Researcher: A binder at this site has to cover exposed aromatic and aliphatic side chains on a set of strands, with acidic and basic groups close by. The target is an archaeal DUF4258 domain-containing protein, and the binder is a nanobody.

The target sequence is: MIIVVIISEHAKEQLVKSGITENEVIEAIKNCEIIFEEIDPRFGTKKYSKLPLGTKSLIVVWFINKNNEEEVITAYWRRNRKWEK

The starting nanobody is: QVQLVESGGGSVQAGGSLRLSCAASGSVERIKIMGWFRQAPGKEREGVAALNLLIDIPYYADSVKGRFTVSLDNAKNTVYLQMNSLKPEDTALYYCAAALKSTSPQLNKGVYNYWGQGTQVTVSA

Structure prediction before any mutation:
């Protein structure tokens, strides 16, 4: 079953410091568009998902781990461009 | 239809700093990557730095890592290249470029659709 989003304890601590909830991260991965992907020697295909939240968007970086689970690498806020709503 | 205008080039002694600017106008919402390239006489144009605007991640050529920084002023649609600890081998005509697709590698000139006129940087020993 591959419906589990893995967030390490270290990642959870960093999310709190950045004002990011785990629910926002899960929403970005499960329900939002992957806006960019790139190959990474450590993670394979790194996936970038965007969750729009008003004047800013949450970018969540994640990958599919060896157990076929969605696993979070990091997340951060990006201010929307002028043309984004 | 994107227009790019560079400025900030000039002459400095080795160890000095310069900041280049690239103002984008026109259909700027279509731009996915802004890049900086340079060309010295007799050499091919090479990638220096790029900023992927979708994800706010910069990319640098190995020769400039730690010395050059690319950044965006979102309000002005302007990308900067801060060049510190300049060396004579940094002497070149510097070009701003814009790509309409977010593809890898970001420093490959072939993925860029629009180019500025270039601004000269000269670093004397």
């Amino acid at each position: 079953m591959i419906i589990v989003v893995i967030i390490s304890e270290h990642a959870k601590e960093q999310l709190v410091k950045s004002g990011i909830t785990e629910n926002e991260v899960i929403e970005a991965i499960k329900n939002c568009e992957i806006i960019f992907e790139e190959i990474d020697p450590r993670f394979g295909t790194k996936k970038y998902s965007k969750l729009p939240l008003g004047t800013k968007s949450l970018i969540v970086v994640w990958f599919i781990n060896k157990n076929n689970e969605e696993e979070v690498i990091t997340a951060y806020w990006r201010r929307n461009r002028k043309w984004e709503k | 239809q994107v227009q790019l205008v560079e400025s900030g080039g000039g002459s400095v002694q080795a160890g000095g700093s310069l900041r280049l600017s690239c103002a984008a106008s026109g259909s700027v919402e279509r731009i996915k990557i802004m890049g900086w390239f340079r060309q010295a006489p007799g050499k091919e144009r090479e990638g220096v730095a790029a900023l992927n605007l979708l994800i706010d991640i910069p990319y640098y050529a190995d020769s400039v890592k730690g010395r050059f920084t690319v950044s965006l002023d979102n309000a002005k649609n302007t990308v900067y290249l801060q060049m510190n600890s300049l060396k004579p081998e940094d002497t070149a005509l510097y070009y701003c470029a814009a790509a309409l697709k977010s593809t890898s590698p970001q420093l490959n000139k072939g993925v860029y659709n629009y180019w500025g006129q270039g601004t000269q940087v000269t670093v004397s020993a």

Numbering runs sequentially along each chain, without an antibody scheme. How do the two meet?

Modeller: All structures and outcomes here are computed, and none has been tested experimentally. In the binder's CDR2, Ile55 lies against the target's Ile35, Phe36 and Tyr48, and its backbone hydrogen-bonds to Tyr76. The backbones of binder Leu53 and Leu54 bond to target Arg81 and Arg78 respectively. Binder Asp56 forms a salt bridge with Arg81, and binder Tyr59 hydrogen-bonds to target Glu38. CDR1 rests on the target's Trp83, and CDR3 reaches Phe36.

Researcher: What does R30S+S102A do to the nanobody?

Modeller: It is computed to be favorable, and both mutations carry forward. Position 30 in CDR1 has no lasting target contact before or after. In CDR3, Ala102 sits against the target's Phe36, as serine did. Dropping a hydroxyl beside a nonpolar ring may help, but the two contributions cannot be separated.

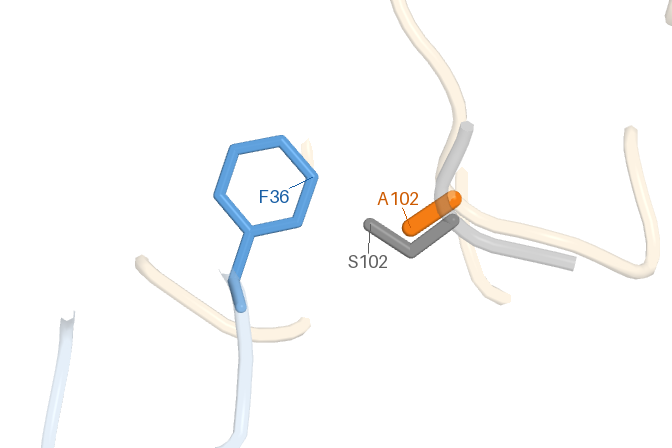
S102A is shown beside target Phe36, with the old side chain gray, the new one orange and target residues blue. The close-ups each come from a single predicted structure, whose polar contacts are dashed; a bond that most other predictions lack is treated as absent in the text.

Researcher: Building on that, what about N52R+L54A in CDR2?

Modeller: The predicted effect is strongly negative. Arg52 lies against the target's Phe36, which asparagine only grazed, and Ala54 keeps the backbone bond to Arg78. However, binder Ala102 loses Phe36, and binder Leu53 loses a backbone bond to Arg78. The long arginine may displace CDR3, or the loop may need leucine's bulk.

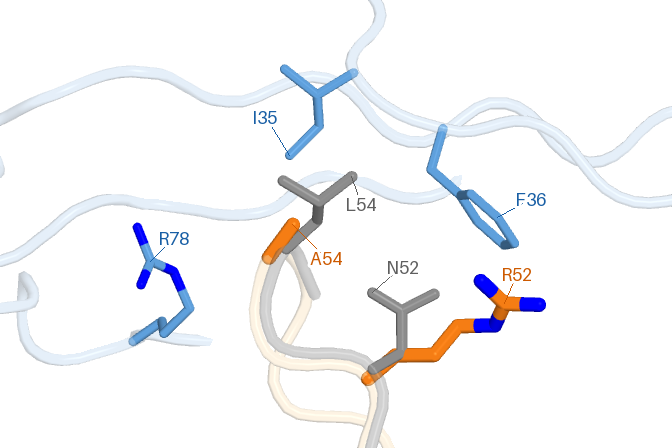
N52R+L54A is shown with target Ile35, Phe36 and Arg78.

Researcher: And D56P+A102I?

Modeller: That pair is computed to be highly unfavorable. No reliable binding pose emerges, so the new contacts are unknown. Proline removes the charge that paired with target Arg81 and restricts the CDR2 backbone, while isoleucine adds bulk where alanine met Phe36. Either could be responsible.

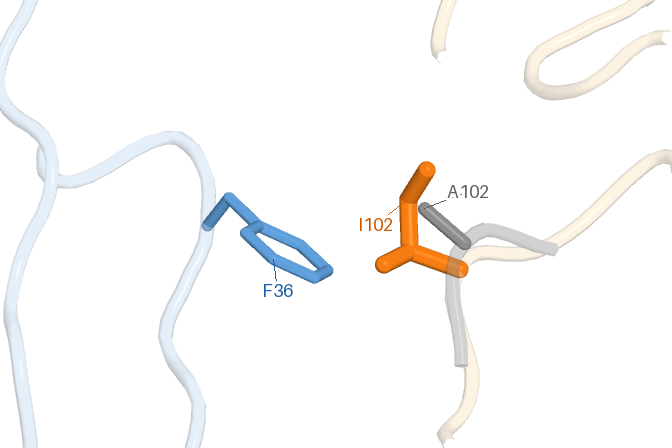
A102I is shown near target Phe36, with the variant laid onto the earlier design's pose.

Researcher: How does A102W fare on its own?

Modeller: Its predicted effect is large and negative. Tryptophan still touches the target's Phe36, but three contacts disappear: binder Leu53 with Arg78, binder Ile55 with Ile35, and binder Tyr59 with Glu38. I infer that fitting so large a ring pushes CDR2 out of position.

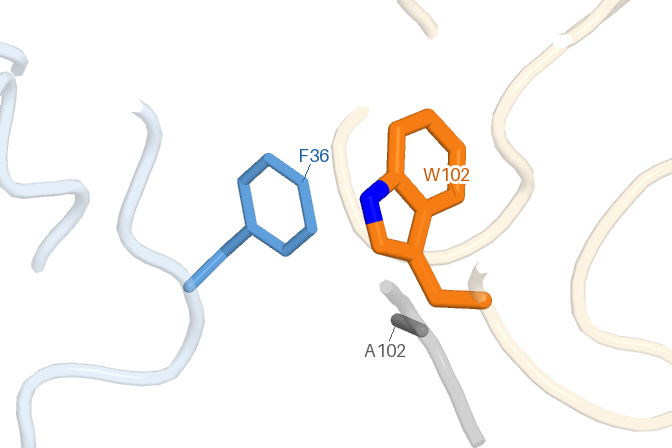
A102W is shown against target Phe36.

Researcher: What happens with E29R+M34F in CDR1?

Modeller: The predicted effect is positive, making this the best design so far. Arg29 rests on the target's Trp83, as glutamate did, and position 34 stays out of steady contact. Binder Asp56 gains a salt bridge to Arg78 and framework Asn74 a hydrogen bond to Arg81, although binder Val28 leaves Trp83. A cation suits the face of an indole ring, but Phe34 might equally help by settling the loops from within.

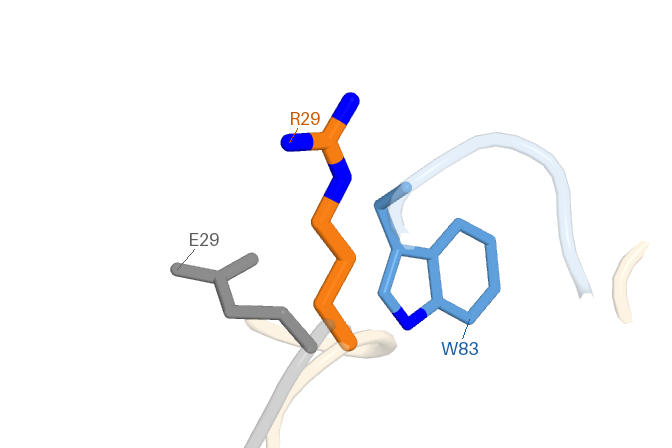
E29R is shown beside target Trp83.

Researcher: With those retained, what does A102V give?

Modeller: Valine is computed to be unfavorable. It meets the target's Phe36 just as alanine does, so the contacts offer no clear explanation. Together with the tryptophan result, it suggests little spare room here, even for a small branched side chain.

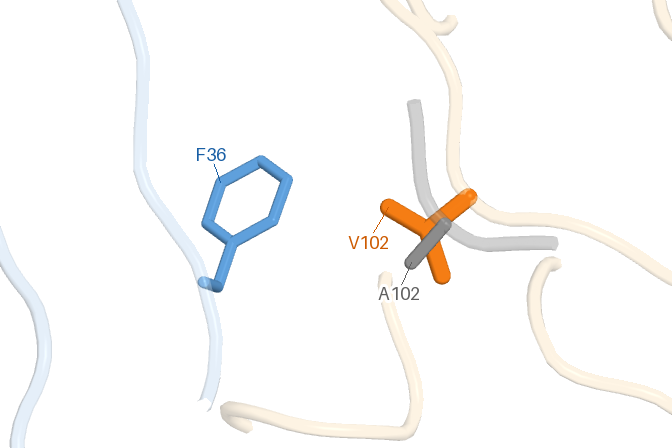
A102V is shown next to target Phe36.

Researcher: What about I55L+D56N?

Modeller: The design is computed to be very unfavorable. Leu55 keeps isoleucine's contacts with target Ile35, Phe36, Tyr48 and Tyr76. Asn56 still lies against Arg78 but, being neutral, gives up the salt bridges to Arg78 and Arg81. Binder Leu53 also loses its bond to Arg78. The missing charge is the likelier cause, though leucine's different shape may contribute.

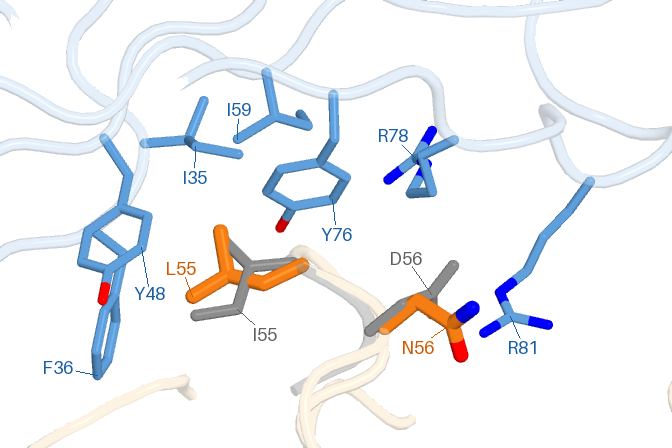
I55L+D56N is shown among target Ile35, Phe36, Tyr48, Tyr76, Arg78 and Arg81.

Researcher: How does R29I+Y59E compare with the best design so far?

Modeller: The predicted effect is negative. Ile29 maintains contact with the target's Trp83. Tyr59 lay against target Glu38 and hydrogen-bonded to it, whereas Glu59 puts one negative charge near another, a plausible penalty. Binder Leu53 now touches Arg81 but loses its bond to Arg78, and binder Asn74 loses its bond to Arg81.

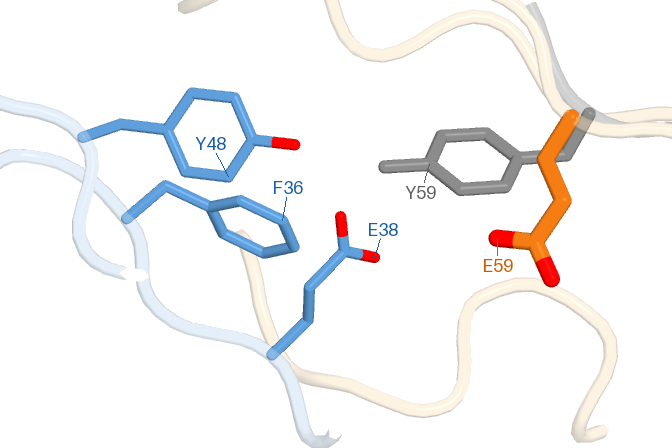
Y59E is shown with target Phe36, Glu38 and Tyr48.

Researcher: And the single mutation L54Y?

Modeller: Tyrosine has a strongly negative predicted effect. The backbone bond to the target's Arg78 survives, and the contacts do not account for the decline. The rigid ring may fit this part of CDR2 poorly.

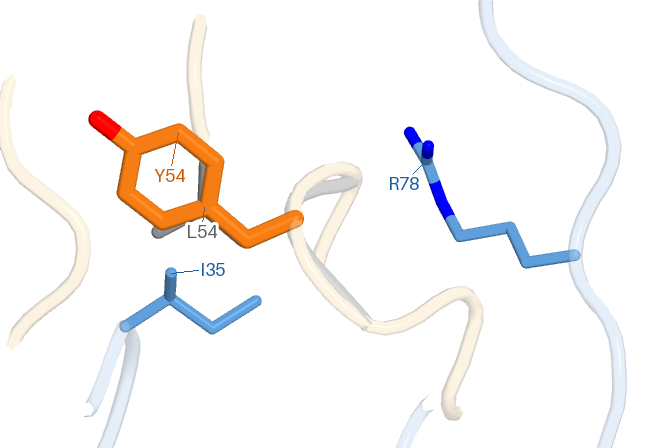
L54Y is shown near target Ile35 and Arg78.

Researcher: What about L54F, the same ring without the hydroxyl?

Modeller: It too is computed to be highly unfavorable. Where leucine's backbone bonded to target Arg78, there is now no dependable pose to inspect. The shared result points toward the ring itself as the difficulty, more than tyrosine's hydroxyl.

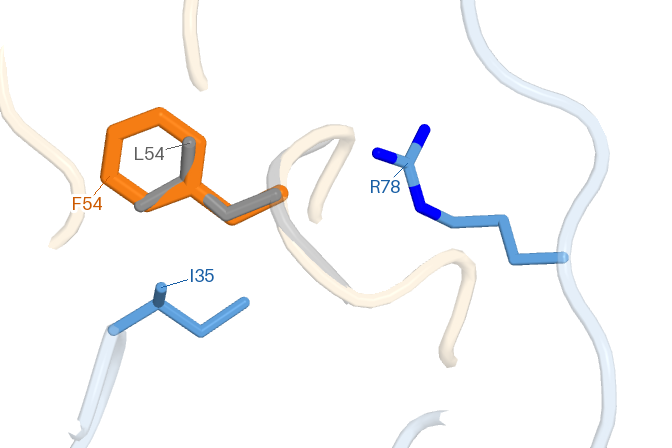
L54F is shown with target Ile35 and Arg78.

Researcher: What does Q106V do in CDR3?

Modeller: This mutation is computed to be favorable and joins the best design so far. Valine takes over glutamine's contact with the target's Phe36. Nearby, binder Ser104 gains contact with that ring and a hydrogen bond to the backbone of target Glu37. A compact nonpolar side chain probably suits the ring better and lets the loop settle against the strand.

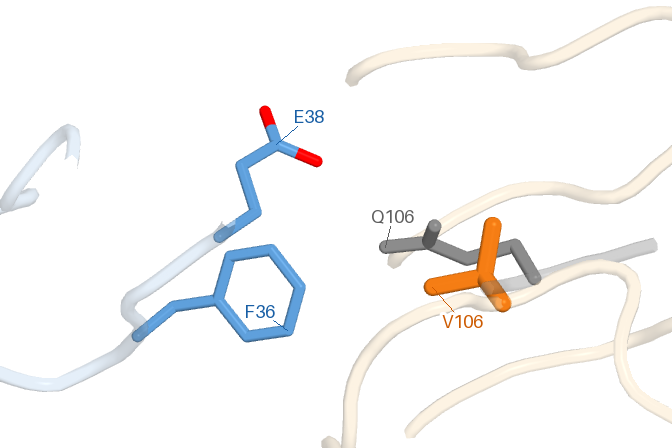
Q106V is shown beside target Phe36 and Glu38.

Researcher: From there, how does L53W+I55L fare?

Modeller: The predicted effect is negative, by a wide margin. Trp53 lies against target Arg81 and Trp83, and Leu55 adds target Ile59 to the existing contacts. Yet position 53 keeps only its backbone bond to Arg81, and both that bond's counterpart to Arg78 and the Asp56 salt bridge to Arg78 are gone. The added packing seems not to repay the lost polar interactions.

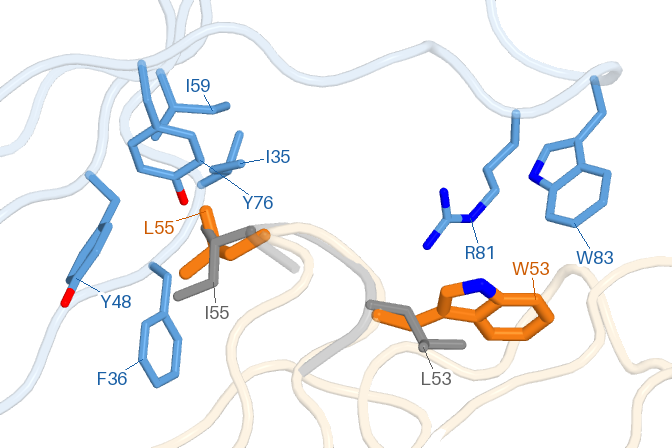
L53W+I55L is shown with target Ile35, Phe36, Tyr48, Ile59, Arg81 and Trp83.

Researcher: What does L54F do now that Val106 is present?

Modeller: Once more it is computed to be very unfavorable. This time there is a pose, in which Phe54 keeps the backbone bond to target Arg78 and also touches Ile35. Those contacts leave the penalty unexplained, but it recurs in both backgrounds.

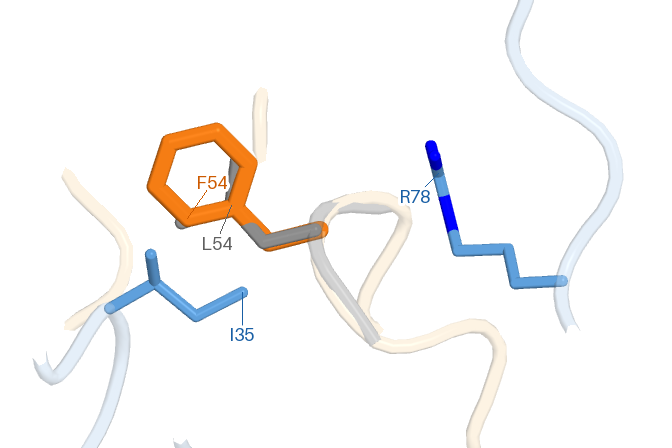
L54F is shown in the Val106 background with target Ile35 and Arg78.

Researcher: And S104Y?

Modeller: Its predicted effect is about neutral, so serine stays. Both side chains touch the target's Phe36 and Glu38. Tyrosine also reaches target Ile39 and hydrogen-bonds to its backbone, in place of serine's bond to Glu37. One bond appears to substitute for the other, with no net benefit from the larger surface.

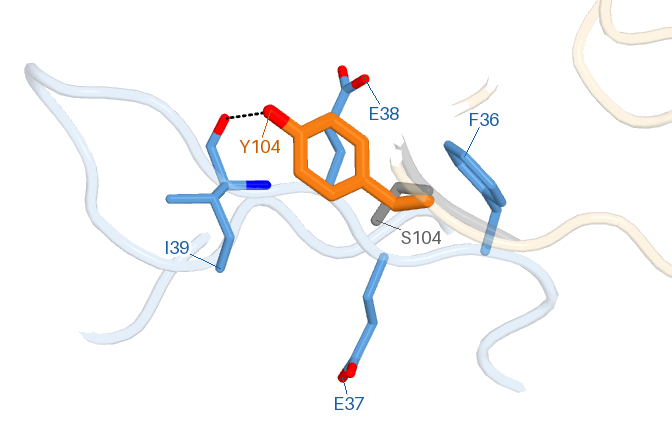
S104Y is shown along target Phe36, Glu37, Glu38 and Ile39.

Researcher: What comes of I55Y+S104N?

Modeller: A large negative effect is predicted, and the binder cannot be placed with confidence. Ile55 nestled among target Ile35, Phe36 and Tyr48, where tyrosine may be too large. Asn104 could also disturb serine's bond to Glu37, although that position's tolerance of tyrosine makes me suspect position 55 more.

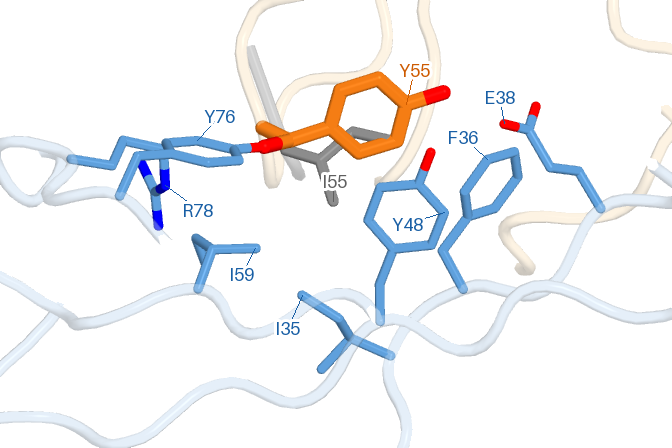
I55Y is shown with target Ile35, Phe36, Tyr48, Ile59 and Tyr76.

Researcher: How about L53Q+I55V?

Modeller: The combination is computed to be unfavorable. Gln53 keeps the backbone bonds to target Arg78 and Arg81 and adds side-chain bonds to both. Val55 retains isoleucine's partners, and binder Asn74 comes to rest on Arg81, but binder Val106 loses Phe36. Valine may underfill the nonpolar patch at 55, and exposed hydrogen bonds often earn little because water competes for them.

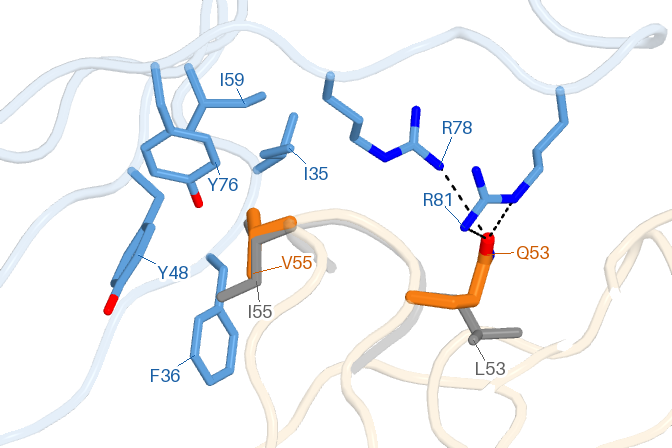
L53Q+I55V is shown with target Ile35, Phe36, Tyr48, Tyr76, Arg78 and Arg81.

Researcher: What if R29E+A102S restores the starting residues at those positions?

Modeller: The predicted effect is negative. Glu29 still touches the target's Trp83, while Ser102 only brushes Ile35 and Phe36, losing alanine's closer contact with the ring. This fits a preference for Arg29, Ala102 or both, without distinguishing among them.

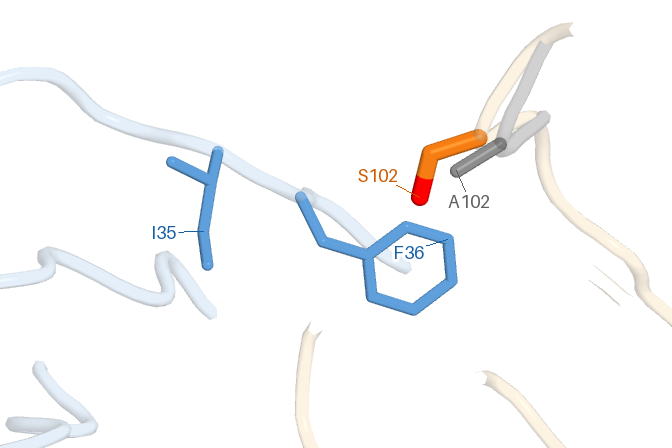
A102S is shown near target Ile35 and Phe36.

Researcher: And I57P+A102I?

Modeller: It is computed to be highly unfavorable, with no trustworthy pose. Binder Ile57 lay against target Tyr48, and proline could remove that contact and distort CDR2. Isoleucine may crowd Phe36 at position 102, but it accompanies a proline in both designs containing it, so its own cost is unknown.

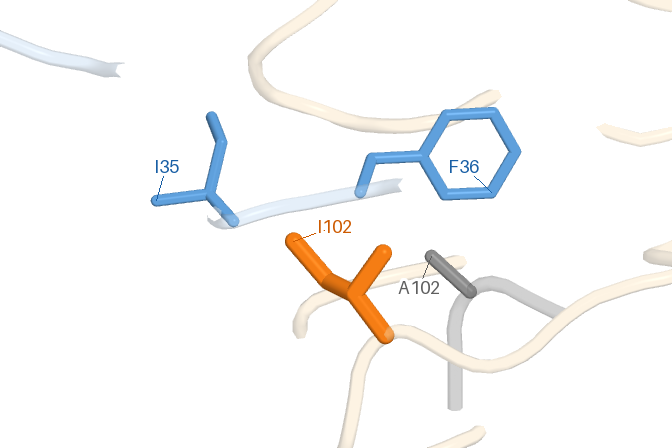
A102I is shown with target Ile35 and Phe36.

Researcher: Which design comes out best overall?

Modeller: The one carrying E29R+R30S+M34F+S102A+Q106V. It is computed to be far more favorable than the start, with a confidently predicted interface.

Its sequence is: QVQLVESGGGSVQAGGSLRLSCAASGSVRSIKIFGWFRQAPGKEREGVAALNLLIDIPYYADSVKGRFTVSLDNAKNTVYLQMNSLKPEDTALYYCAAALKATSPVLNKGVYNYWGQGTQVTVSA

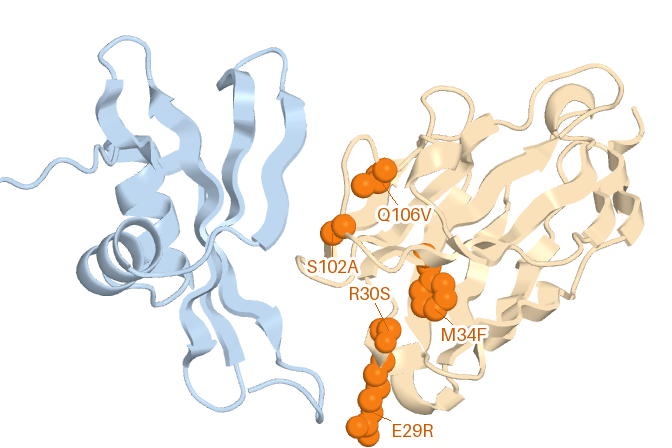
The final complex is shown with the target pale blue, the binder pale orange and the side chains that differ from the start as orange spheres.

Researcher: So what does this target want from a binder?

Modeller: The predictions favor an intact CDR2, with Ile55 on the target's Ile35, Phe36 and Tyr48, and Ile57 beside Tyr48. They favor leucines at 53 and 54, whose backbones bond to the target's arginines, an acidic Asp56 pairing with Arg78 and Arg81, and Tyr59 bonding to Glu38. Apart from Leu54, the evidence for these residues comes from paired mutations.

Around target Phe36, they favor compact nonpolar side chains in CDR3, namely Ala102 and Val106, while serine or tyrosine at 104 can bond to the target's backbone. Arg29 on Trp83 belongs to the favored design, though its individual benefit is unresolved.

The clearest things to avoid are aromatic rings at 54 and side chains larger than alanine at 102. Prolines in CDR2, loss of the charge at 56 and an acid facing Glu38 also appear only in unfavorable designs. Added contacts are not enough in these predictions, particularly when they cost the bonds to Arg78.